# Reshaping a nanobody against benzoate–CoA ligase

The starting design is a nanobody that lays its CDR3 loop across a bacterial benzoate–CoA ligase, with CDR1, CDR2 and framework residues touching alongside.

Starting nanobody: QVQLQESGGGLVQAGGSLRLSCAASGSISRIWLEGWYRQAPGKEREFVATINSGGTTNYADSVKGRFTISRDNAKNTVYLQMNSLKPEDTAVYYCAVIARLDTPGGYIYTYWGQGTQVTVSS

Target: MTGDRAVRDADNYYWFQGRNDDIIISSGYTIGPFEVEDALTHHQAVKEVAVVASPDEIRGTVVKAFIVLKDGFTASNELVRELQTFTKDRTAPYKYPRRIEFVATLPKTDSGKIRRVELRNQEFERKNK

Structure prediction before any mutation:
Amino acid sequence: MTGDRAVRDADNYYWFQGRNDDIIISSGYTIGPFEVEDALTHHQAVKEVAVVASPDEIRGTVVKAFIVLKDGFTASNELVRELQTFTKDRTAPYKYPRRIEFVATLPKTDSGKIRRVELRNQEFERKNK
Amino acid sequence: QVQLQESGGGLVQAGGSLRLSCAASGSISRIWLEGWYRQAPGKEREFVATINSGGTTNYADSVKGRFTISRDNAKNTVYLQMNSLKPEDTAVYYCAVIARLDTPGGYIYTYWGQGTQVTVSS
């Protein structure tokens, strides 16, 4: 941890001068992906989740969740809305994932850490087409 | 790397105006979002205004009608025109940019400036 990057807030954000690749800006609000991920992991359908910024023509970026479902749950628009409502109730109305994509697996390092940066880059590349 | 330099801050009386500038330099291939945030002593950083690559703007309710964000793409500079300033607007103002570095396989990051002080006296 760099010295001038040690500033923390209630969401364990590091507010600092320079670069921060964990912060999501949506309609101007700053949103920590871990708070949204933590809320989503409490839902019975969620096996794994990764939350990233996704570019949006109106809001600049929005919160997007990539979700691996537990066995016995099926992807559907109804489940998307349920997960969105669930997140709003546990966090704040502006923090919910406006976009949800169900995936079979999440990209991980050899040590098992989710490669959130890869998901974010893929998302920006996909939306830039 | 990307460098953001805020300027235009200072001391102004209530009711006055200031124009902040944020110049982005470095090897940037693309910008998706630019914005202004502010932080008063002892408070959390708060949203002020954003502008996306398409020109769509958003404002915090506390500044709507008084502040205007704009962009000069040729200069990679974003501006915040602040009118009808109030003592409550006193803060360090930071710009933020979501951008990709101009390098092969470059990643997208959110970059923050070092801040410029705005002080509004009563």

Numbering is sequential along each chain. CDR3 spans the target's loop around Asn20 and its helix bearing Asn121 and Phe124, while CDR2 meets the target's Glu57 loop. Structures and outcomes are computed, not measured: binding is judged by evaluating the interfaces of predicted complexes. Each step modifies the best design so far, called the reference.

## Step 1: W32Y, N52Q, I98Y

Problem: What happens with a substitution in each CDR?

Solution: Computed binding goes down. Originally, binder Trp32 and Ile98 lean on target Phe124, and binder Asn52 hydrogen-bonds to the target's Glu57 backbone. The variant cannot be placed reliably, and no single substitution can be blamed.

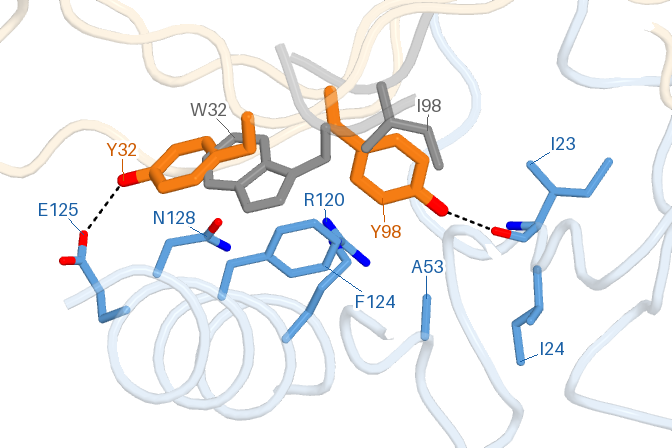
I98Y and W32Y near target Ile23, Arg120 and Phe124, with old side chains gray, new ones orange and target residues blue. These views use one predicted model apiece and draw its polar contacts as dashes; a bond that most other predictions lack is treated as absent in the text.

## Step 2: I108S

Problem: How does a small, polar serine fare here in CDR3?

Solution: The calculation disfavors it. Binder Ile108 rests against target Asn121 and Phe124, its backbone bonding to Arg120 and Asn121. Losing hydrophobic surface may matter in this setting, but the variant's pose is uncertain.

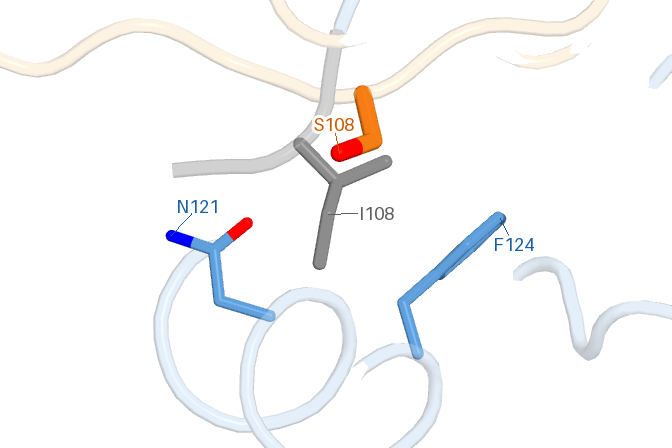
I108S beside target Asn121 and Phe124.

## Step 3: R30S, G106F

Problem: What if a CDR1 arginine shrinks and a CDR3 glycine gains a ring?

Solution: Predicted affinity decreases. In the reference, binder Arg30 hydrogen-bonds to target Asn128, and the Gly106 backbone to target Asn121. Shorter reach or a stiffer loop could disturb these bonds, though no dependable pose confirms it.

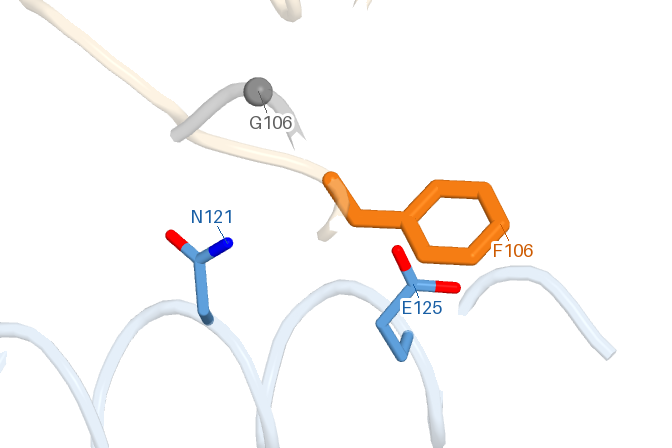
G106F, laid onto the earlier design's pose, near target Asn121 and Glu125.

## Step 4: N52F, T110Q

Problem: How do phenylalanine in CDR2 and glutamine in CDR3 combine?

Solution: The modelled interaction gets weaker, and placement becomes uncertain. Phenylalanine cannot reproduce binder Asn52's side-chain bond to target Glu57. Binder Thr110 pairs with target Asn20 through their backbones, so glutamine's effect is harder to infer.

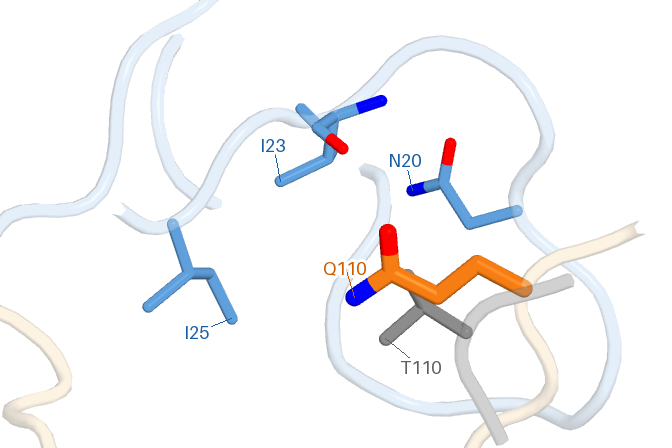
T110Q near target Asn20, Ile23 and Ile25.

## Step 5: N52F, Y109V

Problem: What if that phenylalanine comes with a CDR3 valine instead?

Solution: Computed binding again falls, without a trustworthy pose. Binder Tyr109 lies against target Arg19 and Asp21, which valine may be too short to cover, but the CDR2 substitution could equally be responsible.

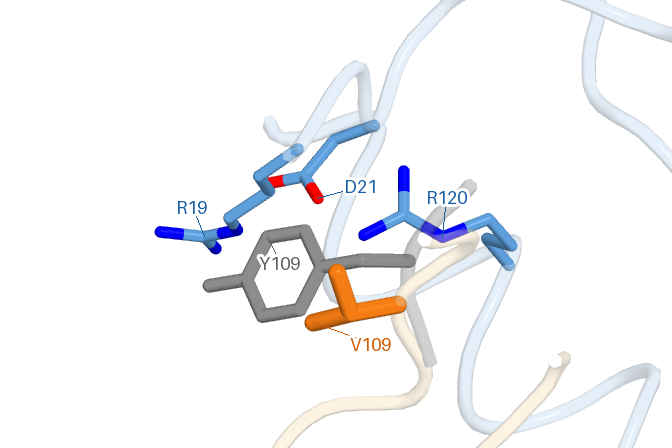
Y109V near target Arg19, Asp21 and Arg120.

## Step 6: N58I, Y107K, Y109G

Problem: What follows from replacing a CDR2 asparagine and two CDR3 tyrosines?

Solution: The calculation disfavors the set, so the starting design remains the reference. Binder Asn58 only grazes the target, whereas Tyr107 covers target Val117 and Asn121. Removing that ring along with Tyr109's plausibly costs packing, although the new arrangement is unresolved.

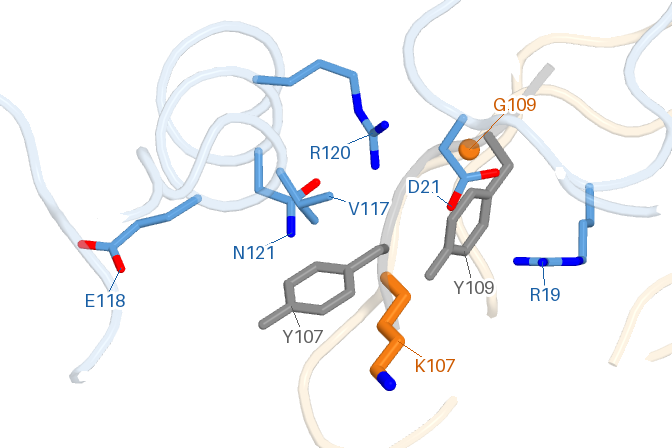
Y109G and Y107K near target Arg19, Asp21, Val117 and Asn121.

## Step 7: N52T, T56N, Y107W

Problem: What if CDR2 swaps asparagine and threonine while a CDR3 ring grows?

Solution: Predicted affinity increases, making this the reference. Binder Thr52 only brushes the target, but Asn56 now bonds to the target's Glu57 backbone and touches Ile58. Binder Asn58 gains a bond to the backbone of target Ile58. Trp107 extends the binder's helix contact to target Glu118, while Gly106 loses its bond to target Asn121. The credit cannot be divided among the substitutions.

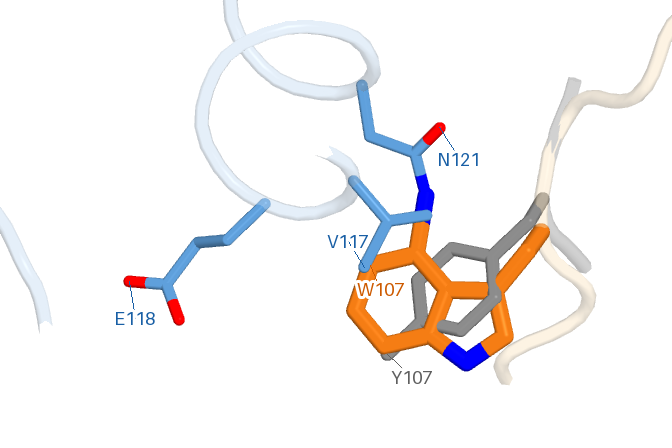
Y107W beside target Val117, Glu118 and Asn121.

## Step 8: G105R, T110L

Problem: How does CDR3 respond to an arginine and a leucine?

Solution: The modelled interaction gets stronger, and both are kept. Binder position 105 makes no lasting contact before or after. Leu110 trades threonine's backbone bond with target Asn20 for packing against target Ile23 and Ile25, a hydrophobic match that may explain the gain.

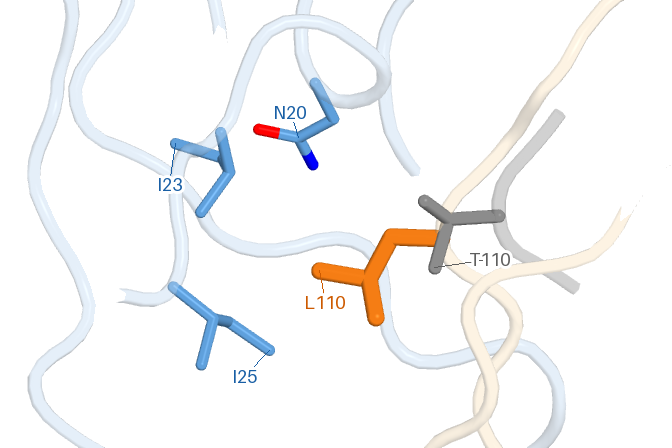
T110L near target Asn20, Ile23 and Ile25.

## Step 9: I98E

Problem: What does a negative charge do near the base of CDR3?

Solution: Computed binding drops sharply, leaving no reliable pose. Binder Ile98 contacts target Phe124, and a carboxylate probably pays heavily for shedding water beside that nonpolar ring.

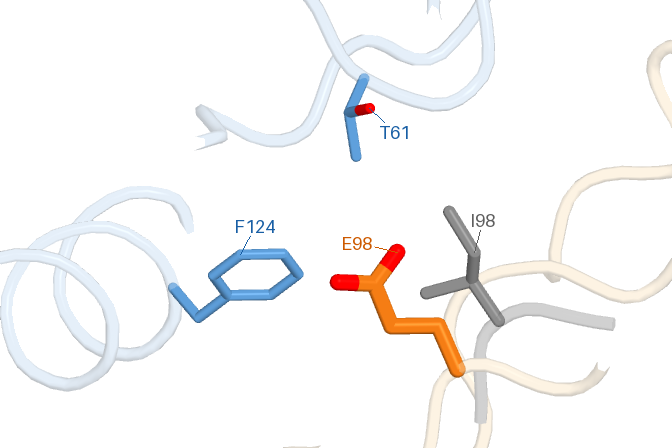
I98E near target Thr61 and Phe124.

## Step 10: L110A

Problem: What happens when the new leucine is trimmed to alanine?

Solution: Predicted affinity decreases. Binder Ala110 recovers the backbone bond to target Asn20 but gives up target Ile23 and Ile25. Binder Ile98 and Trp112 pick up contact with Ile25, while Thr52 loses its bonds to target Glu57. This isolated change suggests that leucine's bulk matters.

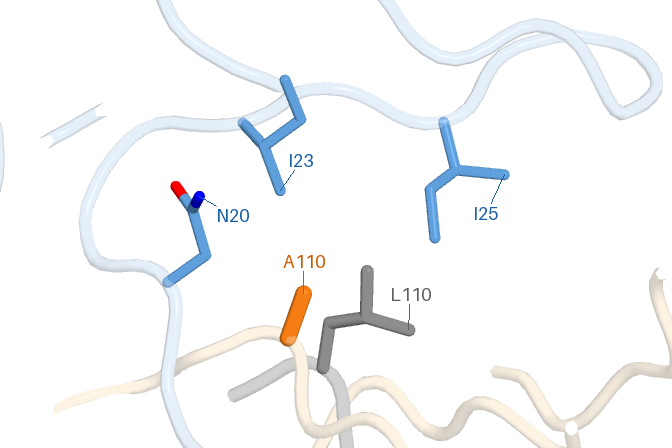
L110A near target Asn20, Ile23 and Ile25.

## Step 11: N56H

Problem: How does histidine compare with asparagine in CDR2?

Solution: Computed binding is about unchanged, and the reference stands. Binder His56 still touches target Glu57 and Ile58 but lacks asparagine's hydrogen bonds, suggesting that those are dispensable.

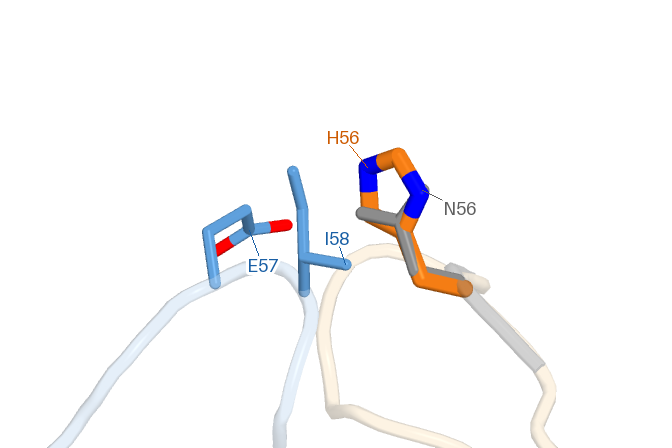
N56H beside target Glu57 and Ile58.

## Step 12: T52S

Problem: What does removing a methyl group from CDR2 do?

Solution: The modelled interaction weakens. In the current reference, binder Thr52 nestles against target Glu57 and hydrogen-bonds to it. Serine holds no steady contact, and binder Gly54 also loses its backbone bond to Glu57. The methyl may help position the hydroxyl and its loop.

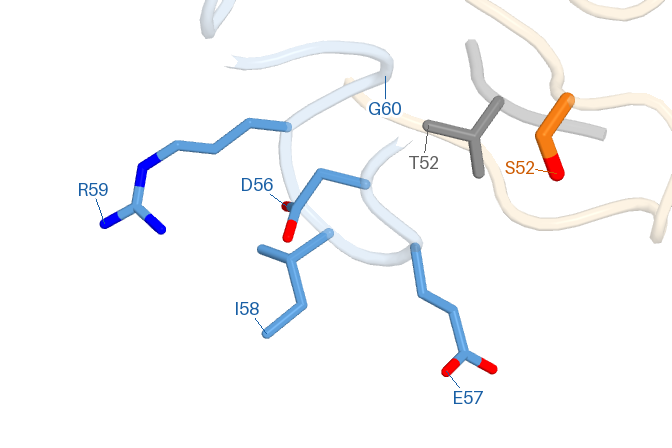
T52S beside the target loop from Asp56 to Gly60.

## Step 13: T52Y

Problem: And what about tyrosine at the same position?

Solution: The calculation strongly disfavors it. Tyrosine carries its hydroxyl much farther out and may crowd the target's Glu57 loop, though there is no credible pose to inspect.

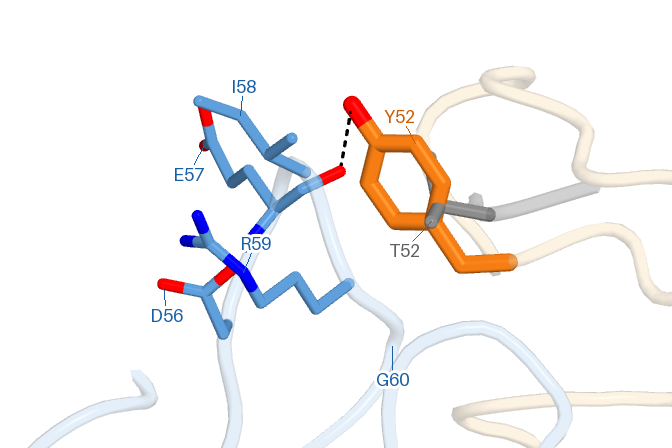
T52Y beside the target loop from Asp56 to Gly60.

## Step 14: N58V, Y109K

Problem: How do valine in CDR2 and lysine in CDR3 fare together?

Solution: Computed binding goes down. Binder Val58 loses the hydrogen bond to the backbone of target Ile58, and some neighboring CDR2 bonds to target Glu57 disappear. Binder Lys109 touches target Asp21, as tyrosine does, but forms no salt bridge despite their opposite charges.

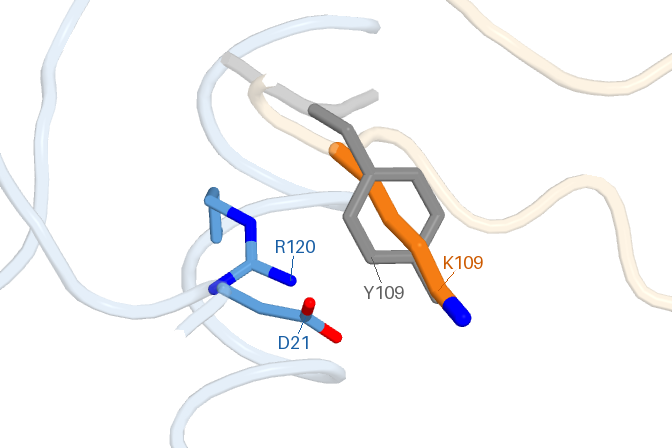
Y109K near target Asp21 and Arg120.

## Step 15: R30L, N56V

Problem: What if polar residues in CDR1 and CDR2 turn hydrophobic?

Solution: Predicted affinity holds roughly level, and neither is kept. Binder Leu30 lets go of target Asn128, and Val56 retains only contact with target Ile58. Binder Trp32 gains a bond to the target's Gly60 backbone, perhaps offsetting the losses.

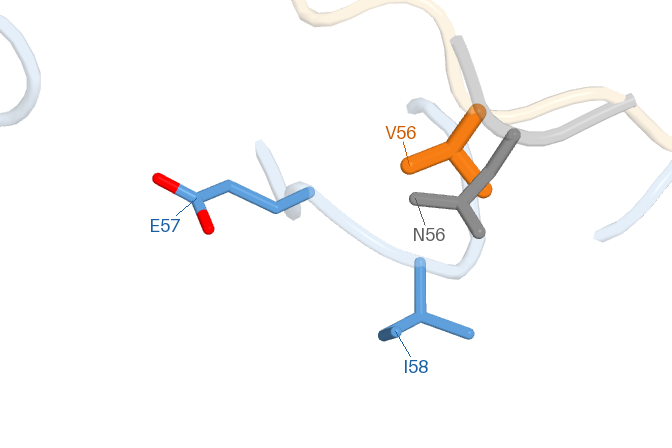
N56V beside target Glu57 and Ile58.

## Step 16: I108S

Problem: How does the substitution from step 2 behave in the present reference?

Solution: Computed binding rises greatly, and serine is kept. Binder Ser108 preserves contact with target Phe124 and the backbone bond to Arg120, adding a backbone bond to Asn121. Binder Trp32 now reaches target Lys127 and Asn128, and binder Arg100 also meets Asn128, although CDR2 loses some bonding to target Glu57. A smaller side chain may let the remodelled CDR3 settle against the helix. Given step 2, the benefit apparently depends on substitutions adopted since.

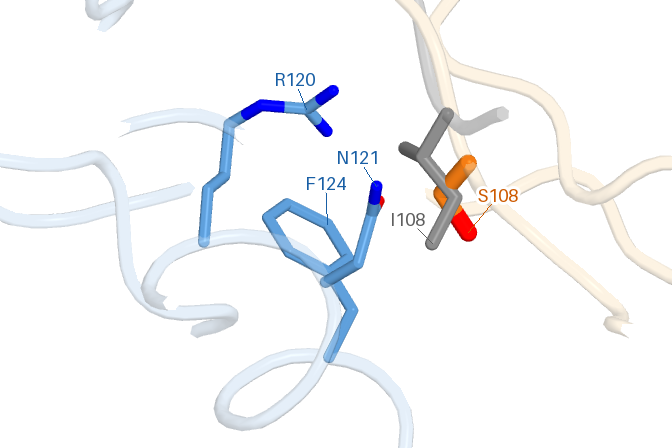
I108S beside target Arg120, Asn121 and Phe124.

## What this target wants

The best design carries N52T, T56N, G105R, Y107W, I108S and T110L. Its interface is confidently modelled, and its predicted binding is far stronger than at the start.

Final nanobody: QVQLQESGGGLVQAGGSLRLSCAASGSISRIWLEGWYRQAPGKEREFVATITSGGNTNYADSVKGRFTISRDNAKNTVYLQMNSLKPEDTAVYYCAVIARLDTPRGWSYLYWGQGTQVTVSS

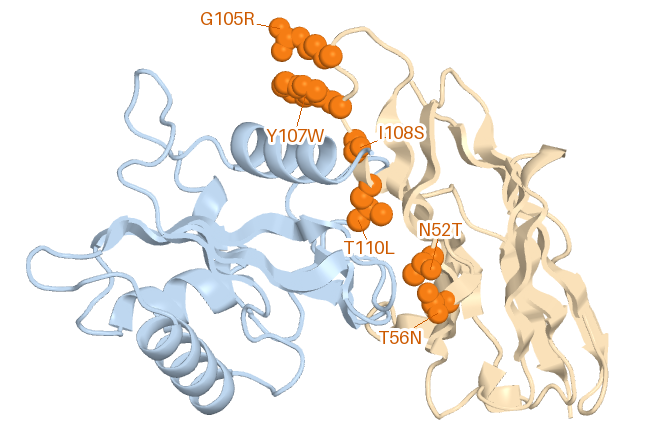
The final complex, with the target pale blue, the binder pale orange and side chains that differ from the start as orange spheres.

The predictions favor hydrophobic side chains on the target's nonpolar patches: binder Ile98 against Phe124, and binder Leu110 against Ile23 and Ile25. Along the helix they favor a small serine at binder position 108, but only in the remodelled design. The binder's aromatic Trp32, Trp107 and Tyr109 supply further packing, though none is tested alone.

At the target's Glu57 loop, the predictions favor compact, branched, polar Thr52, with binder Asn58 bonding nearby. Binder positions 30 and 56 appear more tolerant. The calculations argue against a negative charge at 98, trimming 110 to alanine, and either shrinking 52 or giving it an aromatic ring.